A nanobody against a mycothiol-dependent maleylpyruvate isomerase domain protein

The starting design is a nanobody of 116 residues that sits across loops, helices and a short strand of its target, a mycothiol-dependent maleylpyruvate isomerase metal-binding domain-containing protein from Nocardioidaceae.

Target sequence: MSETETGTFTGVRPWDRPRDRFGWLPFDAYVALLRADVMRLREVAERGLEPRVPSCPGWTVGDVVAHTAEVYAHKVECTRSGREPDPWPPEGVAEQDRLDALDAAAGRLLQLFDAASPEDPSHTWWPPDQTVGFWMRRMALETAVHRLDAELGHGVPTPVDAALALDGIDELLVMMLAGDDWAEHGTEVPVDAAVRVTTAGRSWTVQLSAEAVTVDRSARGVVAVEVSGEPSPLYLWLWGRGGTQSLALVGDREVAGSFRRRIAEATQ

Starting design: QLQLVESGGGLVQAGGSLRLSCTASGSAGNMGWFRQGPGKEREFVAYIIRSNGVTYYADSVKGRFTISRDNAKNTLYLQMNSLKSEDTAVYYCAAVRVGKNKIEVWGKGTRVTVSS

Structure prediction before any mutation:
Amino acid sequence: MSETETGTFTGVRPWDRPRDRFGWLPFDAYVALLRADVMRLREVAERGLEPRVPSCPGWTVGDVVAHTAEVYAHKVECTRSGREPDPWPPEGVAEQDRLDALDAAAGRLLQLFDAASPEDPSHTWWPPDQTVGFWMRRMALETAVHRLDAELGHGVPTPVDAALALDGIDELLVMMLAGDDWAEHGTEVPVDAAVRVTTAGRSWTVQLSAEAVTVDRSARGVVAVEVSGEPSPLYLWLWGRGGTQSLALVGDREVAGSFRRRIAEATQ
Amino acid sequence: QLQLVESGGGLVQAGGSLRLSCTASGSAGNMGWFRQGPGKEREFVAYIIRSNGVTYYADSVKGRFTISRDNAKNTLYLQMNSLKSEDTAVYYCAAVRVGKNKIEVWGKGTRVTVSS
Repeated sequence: MSETETGTFTGVRPWDRPRDRFGWLPFDAYVALLRADVMRLREVAERGLEPRVPSCPGWTVGDVVAHTAEVYAHKVECTRSGREPDPWPPEGVAEQDRLDALDAAAGRLLQLFDAASPEDPSHTWWPPDQTVGFWMRRMALETAVHRLDAELGHGVPTPVDAALALDGIDELLVMMLAGDDWAEHGTEVPVDAAVRVTTAGRSWTVQLSAEAVTVDRSARGVVAVEVSGEPSPLYLWLWGRGGTQSLALVGDREVAGSFRRRIAEATQ
Repeated sequence: QLQLVESGGGLVQAGGSLRLSCTASGSAGNMGWFRQGPGKEREFVAYIIRSNGVTYYADSVKGRFTISRDNAKNTLYLQMNSLKSEDTAVYYCAAVRVGKNKIEVWGKGTRVTVSS
């Protein structure tokens, strides 16, 4: 990722400012990956909507499709209106075939992304980044995971793109896990330990406590456990969409389990 | 019903300083400041995560503005130094509950005018 995409340094450390878009892919790469993954989701879902999705208990492939379409429509409306849609979903919306709904929602989202500059304003639930570019990234990552969910329902999983998965690990740890308000919500997993995640020459050192989570983009410090592997299997494990067969866990495996459960609390 | 009340706005000369406050009527989760300049869309200024104290700033204010909070008083602060005419805006406090549900509460705003 070139320096020109993240702007000029101001003397503040990058690790204190996750909104600085450190390590992001080019925006056209996000849109291309989104397009490919929604096409794959559509292809797999066409084989049948009835199979249960093991990664989403209580959901069928049809539920994944319907959810994904609704997420796309929500982000289009966030961008159009500049505010959180309310009510959501809108009242009086006509019932639509789930595959048709996905096709329509994806079409509108991709049309928006094709026409917009990434710096165009949008409303997002992440205050530091109120742009269409935020949604380009978030929708590429959202779609990659839900495409995998539909594939799991049909027993035909394929990897997440390695560069996208690498970026997704940072999003998950820095924005979602560390950005959650643990002091208000609490945790069922009050572990006090440090964990390192390492892949593709990048490291995140995560400090867990009952009241907070912090993340440092480094391999510095003592940790209870290090989890490493290729980007896609590691990213999917962090999302609870895969096991540890392809990963190396060095240290306290119970702390690794607690870390995974902590991530589940931040993302469900 | 959570309510947010901003204060501390006013007229200040370029290069001067102001401190804004935002008092919440109850417990508010993560909080931030936004602003809307004349003829412009509302824009992000600064954000702080309650649990770990991590802060974020817009590029235009980095090194000049400092966000902080006093959890015991349910009060958010914005210390604004080295003010420029471009900082003239209505400043809004916002409370954002990130988790699974997005709940946004906005204050009414406080006006800051920076004269040259």

All structures and effects on binding described here come from prediction, not from laboratory measurement. Residues are numbered sequentially along each chain, without an antibody numbering scheme.

The binder's Phe34, Phe44, Tyr47, Tyr56 and Val96 gather around a target loop formed by Trp126, Pro127 and Pro128. Its Asn30, Ser51 and Asn52 hydrogen-bond to the target backbone around Gly179, and its Arg50 forms a salt bridge with target Glu184.

The first design has arginine in place of the binder's Gly99, and predicted binding is far stronger. Glycine makes no lasting contact, whereas arginine lies against target Asp180, His185 and Ala266, pairs with the charge of Asp180 and hydrogen-bonds to the Glu265 backbone. The pose shifts, and binder Ile103 meets target Trp125. The gain may reflect a polar side chain suited to this site, the loss of glycine's flexibility, or both. This becomes the working design.

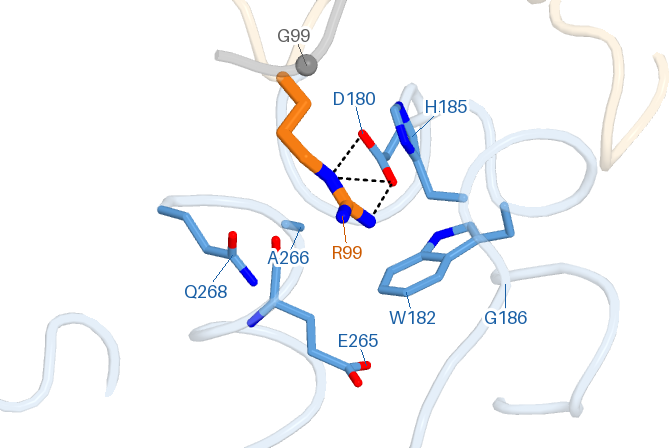
Arginine in place of Gly99 near target Asp180, His185 and Glu265, with the old residue gray, the new one orange and target residues blue. These views use one predicted model apiece and draw its polar contacts as dashes; the text counts only contacts that most of the models share.

According to the prediction, glutamate in place of Arg99 makes the binder worse at holding the target. Glutamate still touches target His185, but the salt bridge and backbone hydrogen bond disappear and the pose moves. Its negative charge lies near target Asp180, so repulsion is a likely contributor. Arg99 stays.

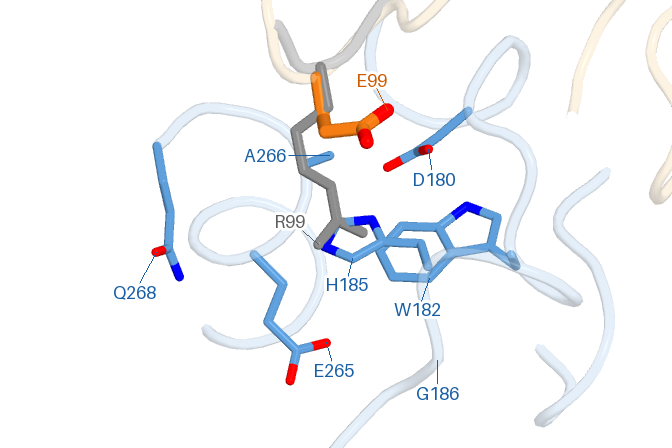
Glutamate in place of Arg99, with target Asp180, His185 and Glu265.

Should the binder carry serine in place of Asn101, its affinity is expected to hold steady. Both small polar residues rest against target Trp125, apparently to similar effect. The working design is unchanged.

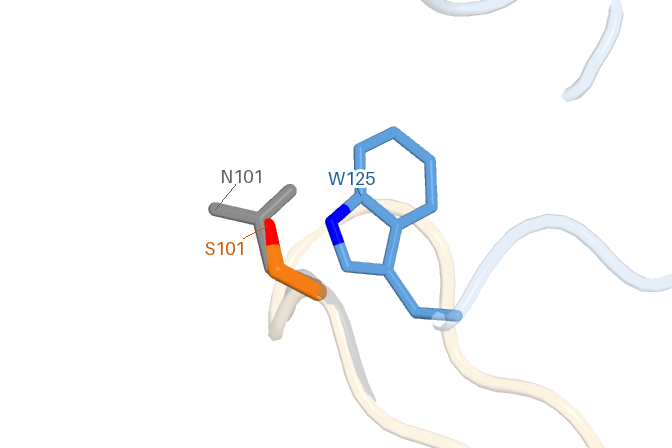
Serine in place of Asn101, with target Trp125.

Leucine in place of the binder's Tyr47 is predicted to impair binding. Leucine reaches the same target residues, Trp126, Pro127 and Pro128, but a branched side chain may fit their rings less well than a flat aromatic one. Although new contacts form elsewhere, binder Arg50 also loses its packing and salt bridge with target Asp181. Tyr47 is kept.

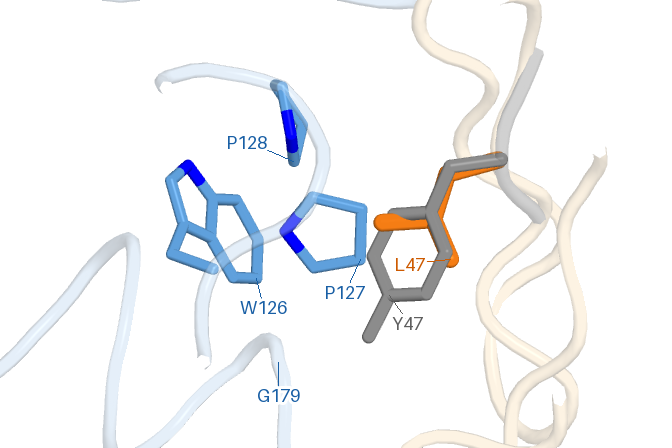
Leucine in place of Tyr47, with target Trp126, Pro127 and Pro128.

For aspartate in place of Tyr47, the computed result is a large setback. No reliable pose emerges, so there are no new contacts to interpret. A short, charged side chain is plausibly a poor cover for the target's tryptophan and prolines, and costly to withdraw from water. The edit is dropped.

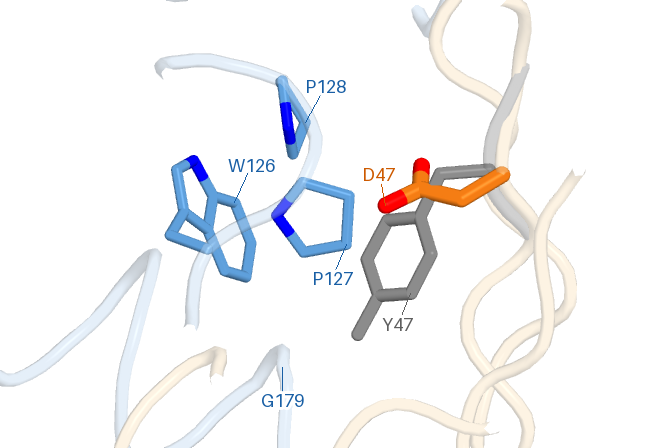
Aspartate in place of Tyr47, laid onto the earlier pose beside target Trp126, Pro127 and Pro128.

With asparagine in place of the binder's Ser27, we would expect binding on par with the working design's. The pose shifts, and a hydrogen bond to target Glu184 gives way to simple contact, which suggests that the bond contributes little. Ser27 remains.

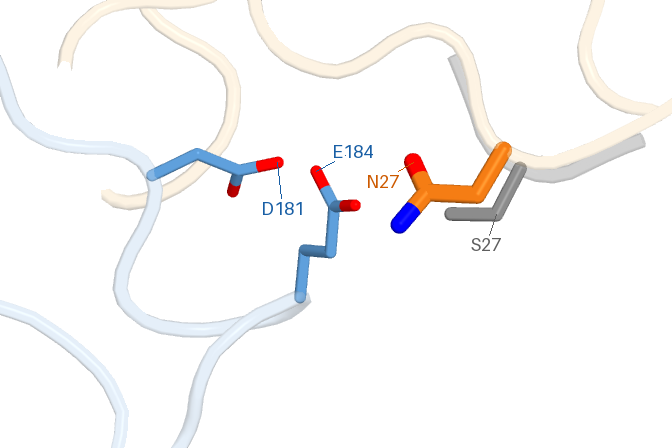
Asparagine in place of Ser27, with target Asp181 and Glu184.

Modelled binding with tryptophan in place of the binder's Ile103 is weaker. Isoleucine lies against target His123 and Trp125, while tryptophan finds no stable partner. The larger ring system probably cannot fit where the compact side chain does, and isoleucine is retained.

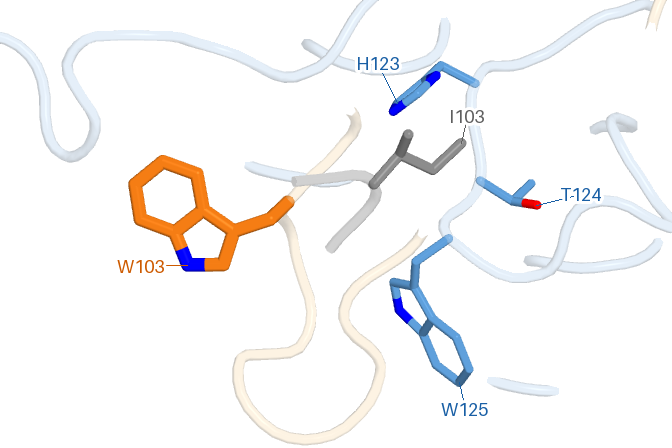
Tryptophan in place of Ile103, with target His123, Thr124 and Trp125.

By the prediction, tyrosine in place of Arg99 leaves the binder much worse at holding the target. Tyrosine abandons the site around target Asp180 for Trp125, Met176 and Thr267, and binder Ile103 loses contact with target His123 and Trp125. The ring seems to draw the loop into a less favorable arrangement. The working design keeps arginine.

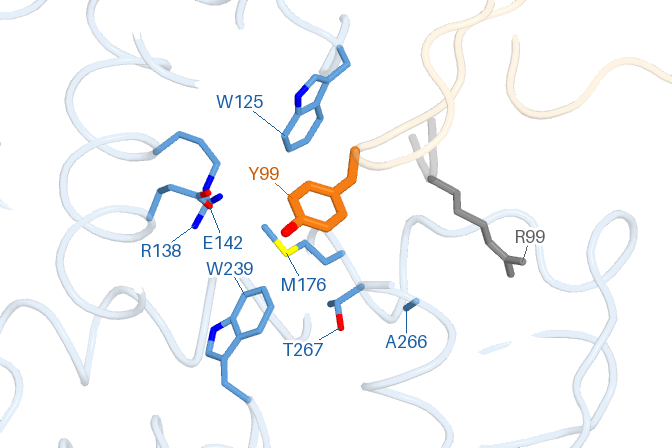
Tyrosine in place of Arg99, with the earlier binder laid onto the new pose near target Trp125, Met176 and Thr267.

If the binder carries lysine in place of Ser27, its predicted affinity stays about level. Lysine touches target Glu184 without forming a salt bridge, and serine's hydrogen bond again appears dispensable. The edit is not carried forward.

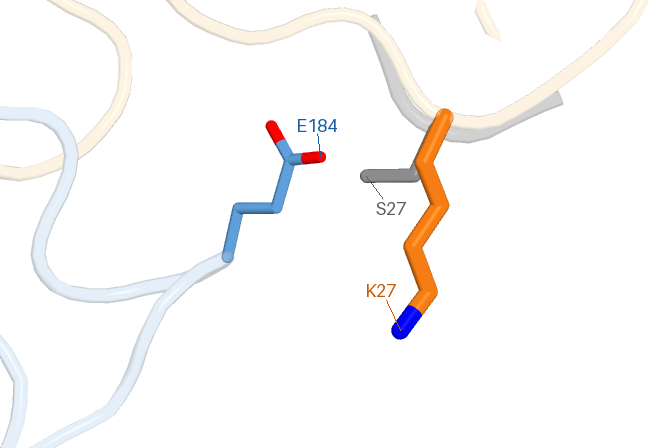
Lysine in place of Ser27, with target Glu184.

Arginine in place of the binder's Asn101 is predicted to improve binding. It preserves the contact with target Trp125 and extends to Met176. Arginine's long chain and flat charged tip can lie well against aromatic and sulfur-containing side chains, so a reach that asparagine and serine lack may explain the gain. The working design now carries Arg99 and Arg101.

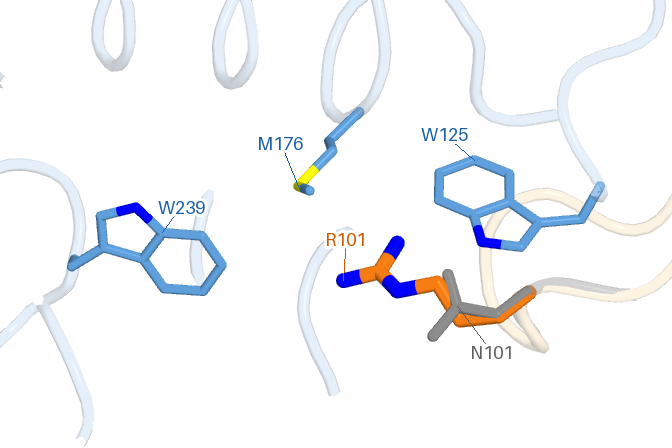
Arginine in place of Asn101, with target Trp125, Met176 and Trp239.

Lysine in place of the binder's Arg50 amounts to a neutral change in computed binding. Arginine forms salt bridges with target Asp181 and Glu184, while lysine keeps the bridge to Glu184 and touches Ala183. Contacts gained elsewhere, including a hydrogen bond from binder Arg97 to target His185, may compensate. Arg50 stays.

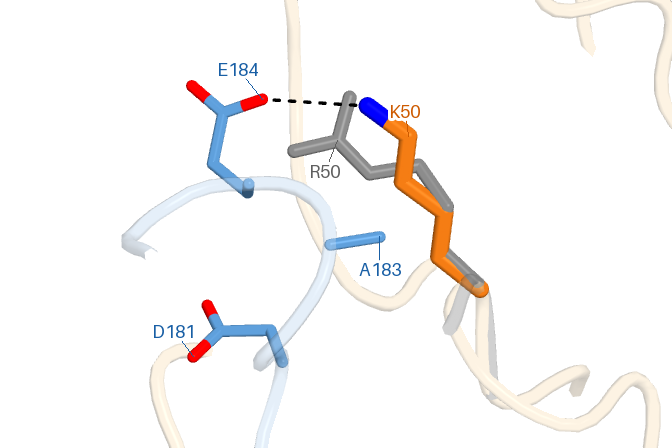
Lysine in place of Arg50, with target Asp181, Ala183 and Glu184.

For the design with lysine in place of the binder's Tyr56, we would expect weaker binding than the working design's. Tyrosine spans target Trp126 and Pro128, but lysine reaches only the proline. Losing the aromatic surface against Trp126 is the likely cost, and the edit is set aside.

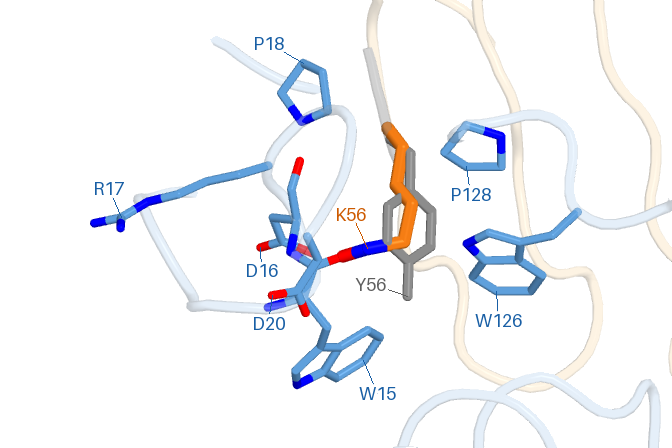
Lysine in place of Tyr56, with target Trp126 and Pro128.

Predicted binding with serine in place of the binder's Arg99 is about the same. Serine only grazes target Asp180, His185, Ala266 and Gln268, giving up arginine's salt bridge and hydrogen bond, and binder Arg50 parts from target Glu184. The contacts do not explain this tolerance. Evidently the Asp180 bridge is not essential, at least with Arg101 present. The working design retains Arg99.

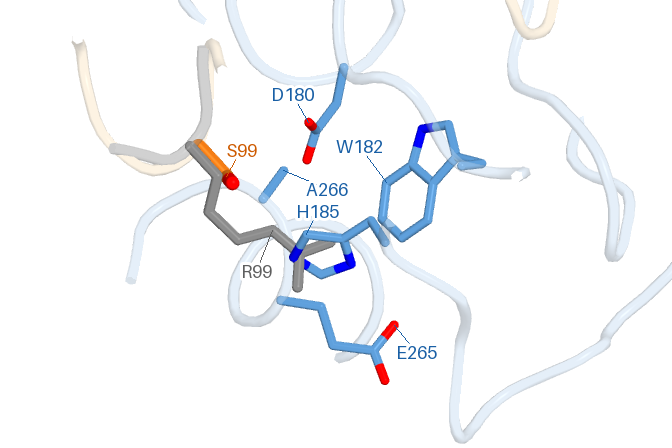
Serine in place of Arg99, with target Asp180, His185 and Ala266.

According to the prediction, arginine in place of Asn30 makes the binder far worse at holding the target. The hydrogen bond to the backbone of target Gly179 survives, and arginine adds packing against Gly179 and Asp180. However, binder Arg50 loses its salt bridges to target Asp181 and Glu184, suggesting that the added bulk and charge disturb the surrounding interface. Asn30 is kept.

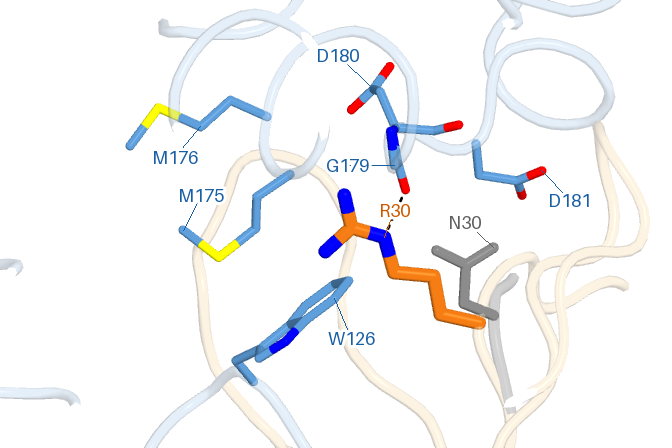
Arginine in place of Asn30, with target Gly179, Asp180 and Asp181.

Should the binder carry phenylalanine in place of Tyr56, its modelled affinity holds steady. The ring still covers target Trp126 and Pro128. Taken with the lysine result, this suggests that the ring matters more than the hydroxyl. Both edits cost binder Arg50 its packing against target Glu184, so that loss is unlikely to explain their difference. Tyr56 remains.

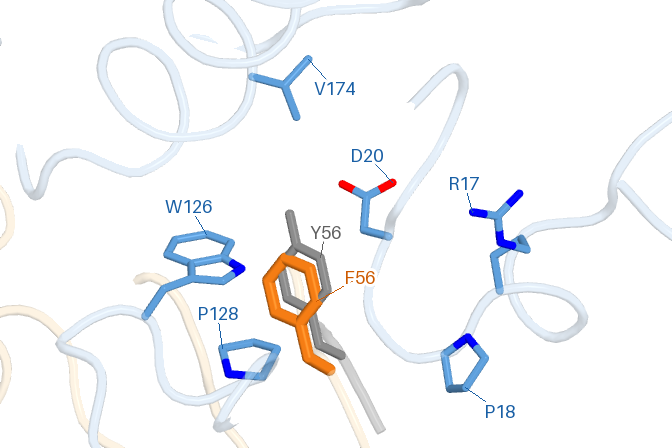
Phenylalanine in place of Tyr56, with target Trp126 and Pro128.

The best design overall has arginine in place of both Gly99 and Asn101. It is predicted to bind far better than the starting design, with a confidently modelled interface.

Final design: QLQLVESGGGLVQAGGSLRLSCTASGSAGNMGWFRQGPGKEREFVAYIIRSNGVTYYADSVKGRFTISRDNAKNTLYLQMNSLKSEDTAVYYCAAVRVRKRKIEVWGKGTRVTVSS

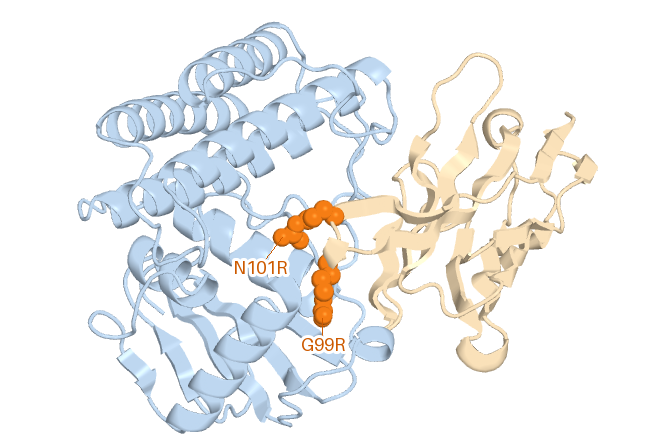
The final complex, with the target pale blue, the binder pale orange and the binder's Arg99 and Arg101 side chains as orange spheres.

Against this target, the predictions favor aromatic rings at binder positions 47 and 56 to cover the target's Trp126 to Pro128 loop: tyrosine at 47, and tyrosine or phenylalanine at 56. Beside target Trp125, they favor a compact isoleucine at binder position 103 and a long arginine at 101 that also reaches target Met176. Facing the target's acidic stretch from Asp180 to Glu184, they favor asparagine at binder position 30, arginine or lysine at 50, and arginine at 99, where serine does about as well alongside Arg101. Position 27 tolerates each residue tried.

The predictions disfavor glycine, glutamate or tyrosine at binder position 99, leucine and especially aspartate at 47, and lysine at 56. They also weigh against the extra bulk of arginine at 30 or tryptophan at 103, where smaller side chains appear to suit the target better.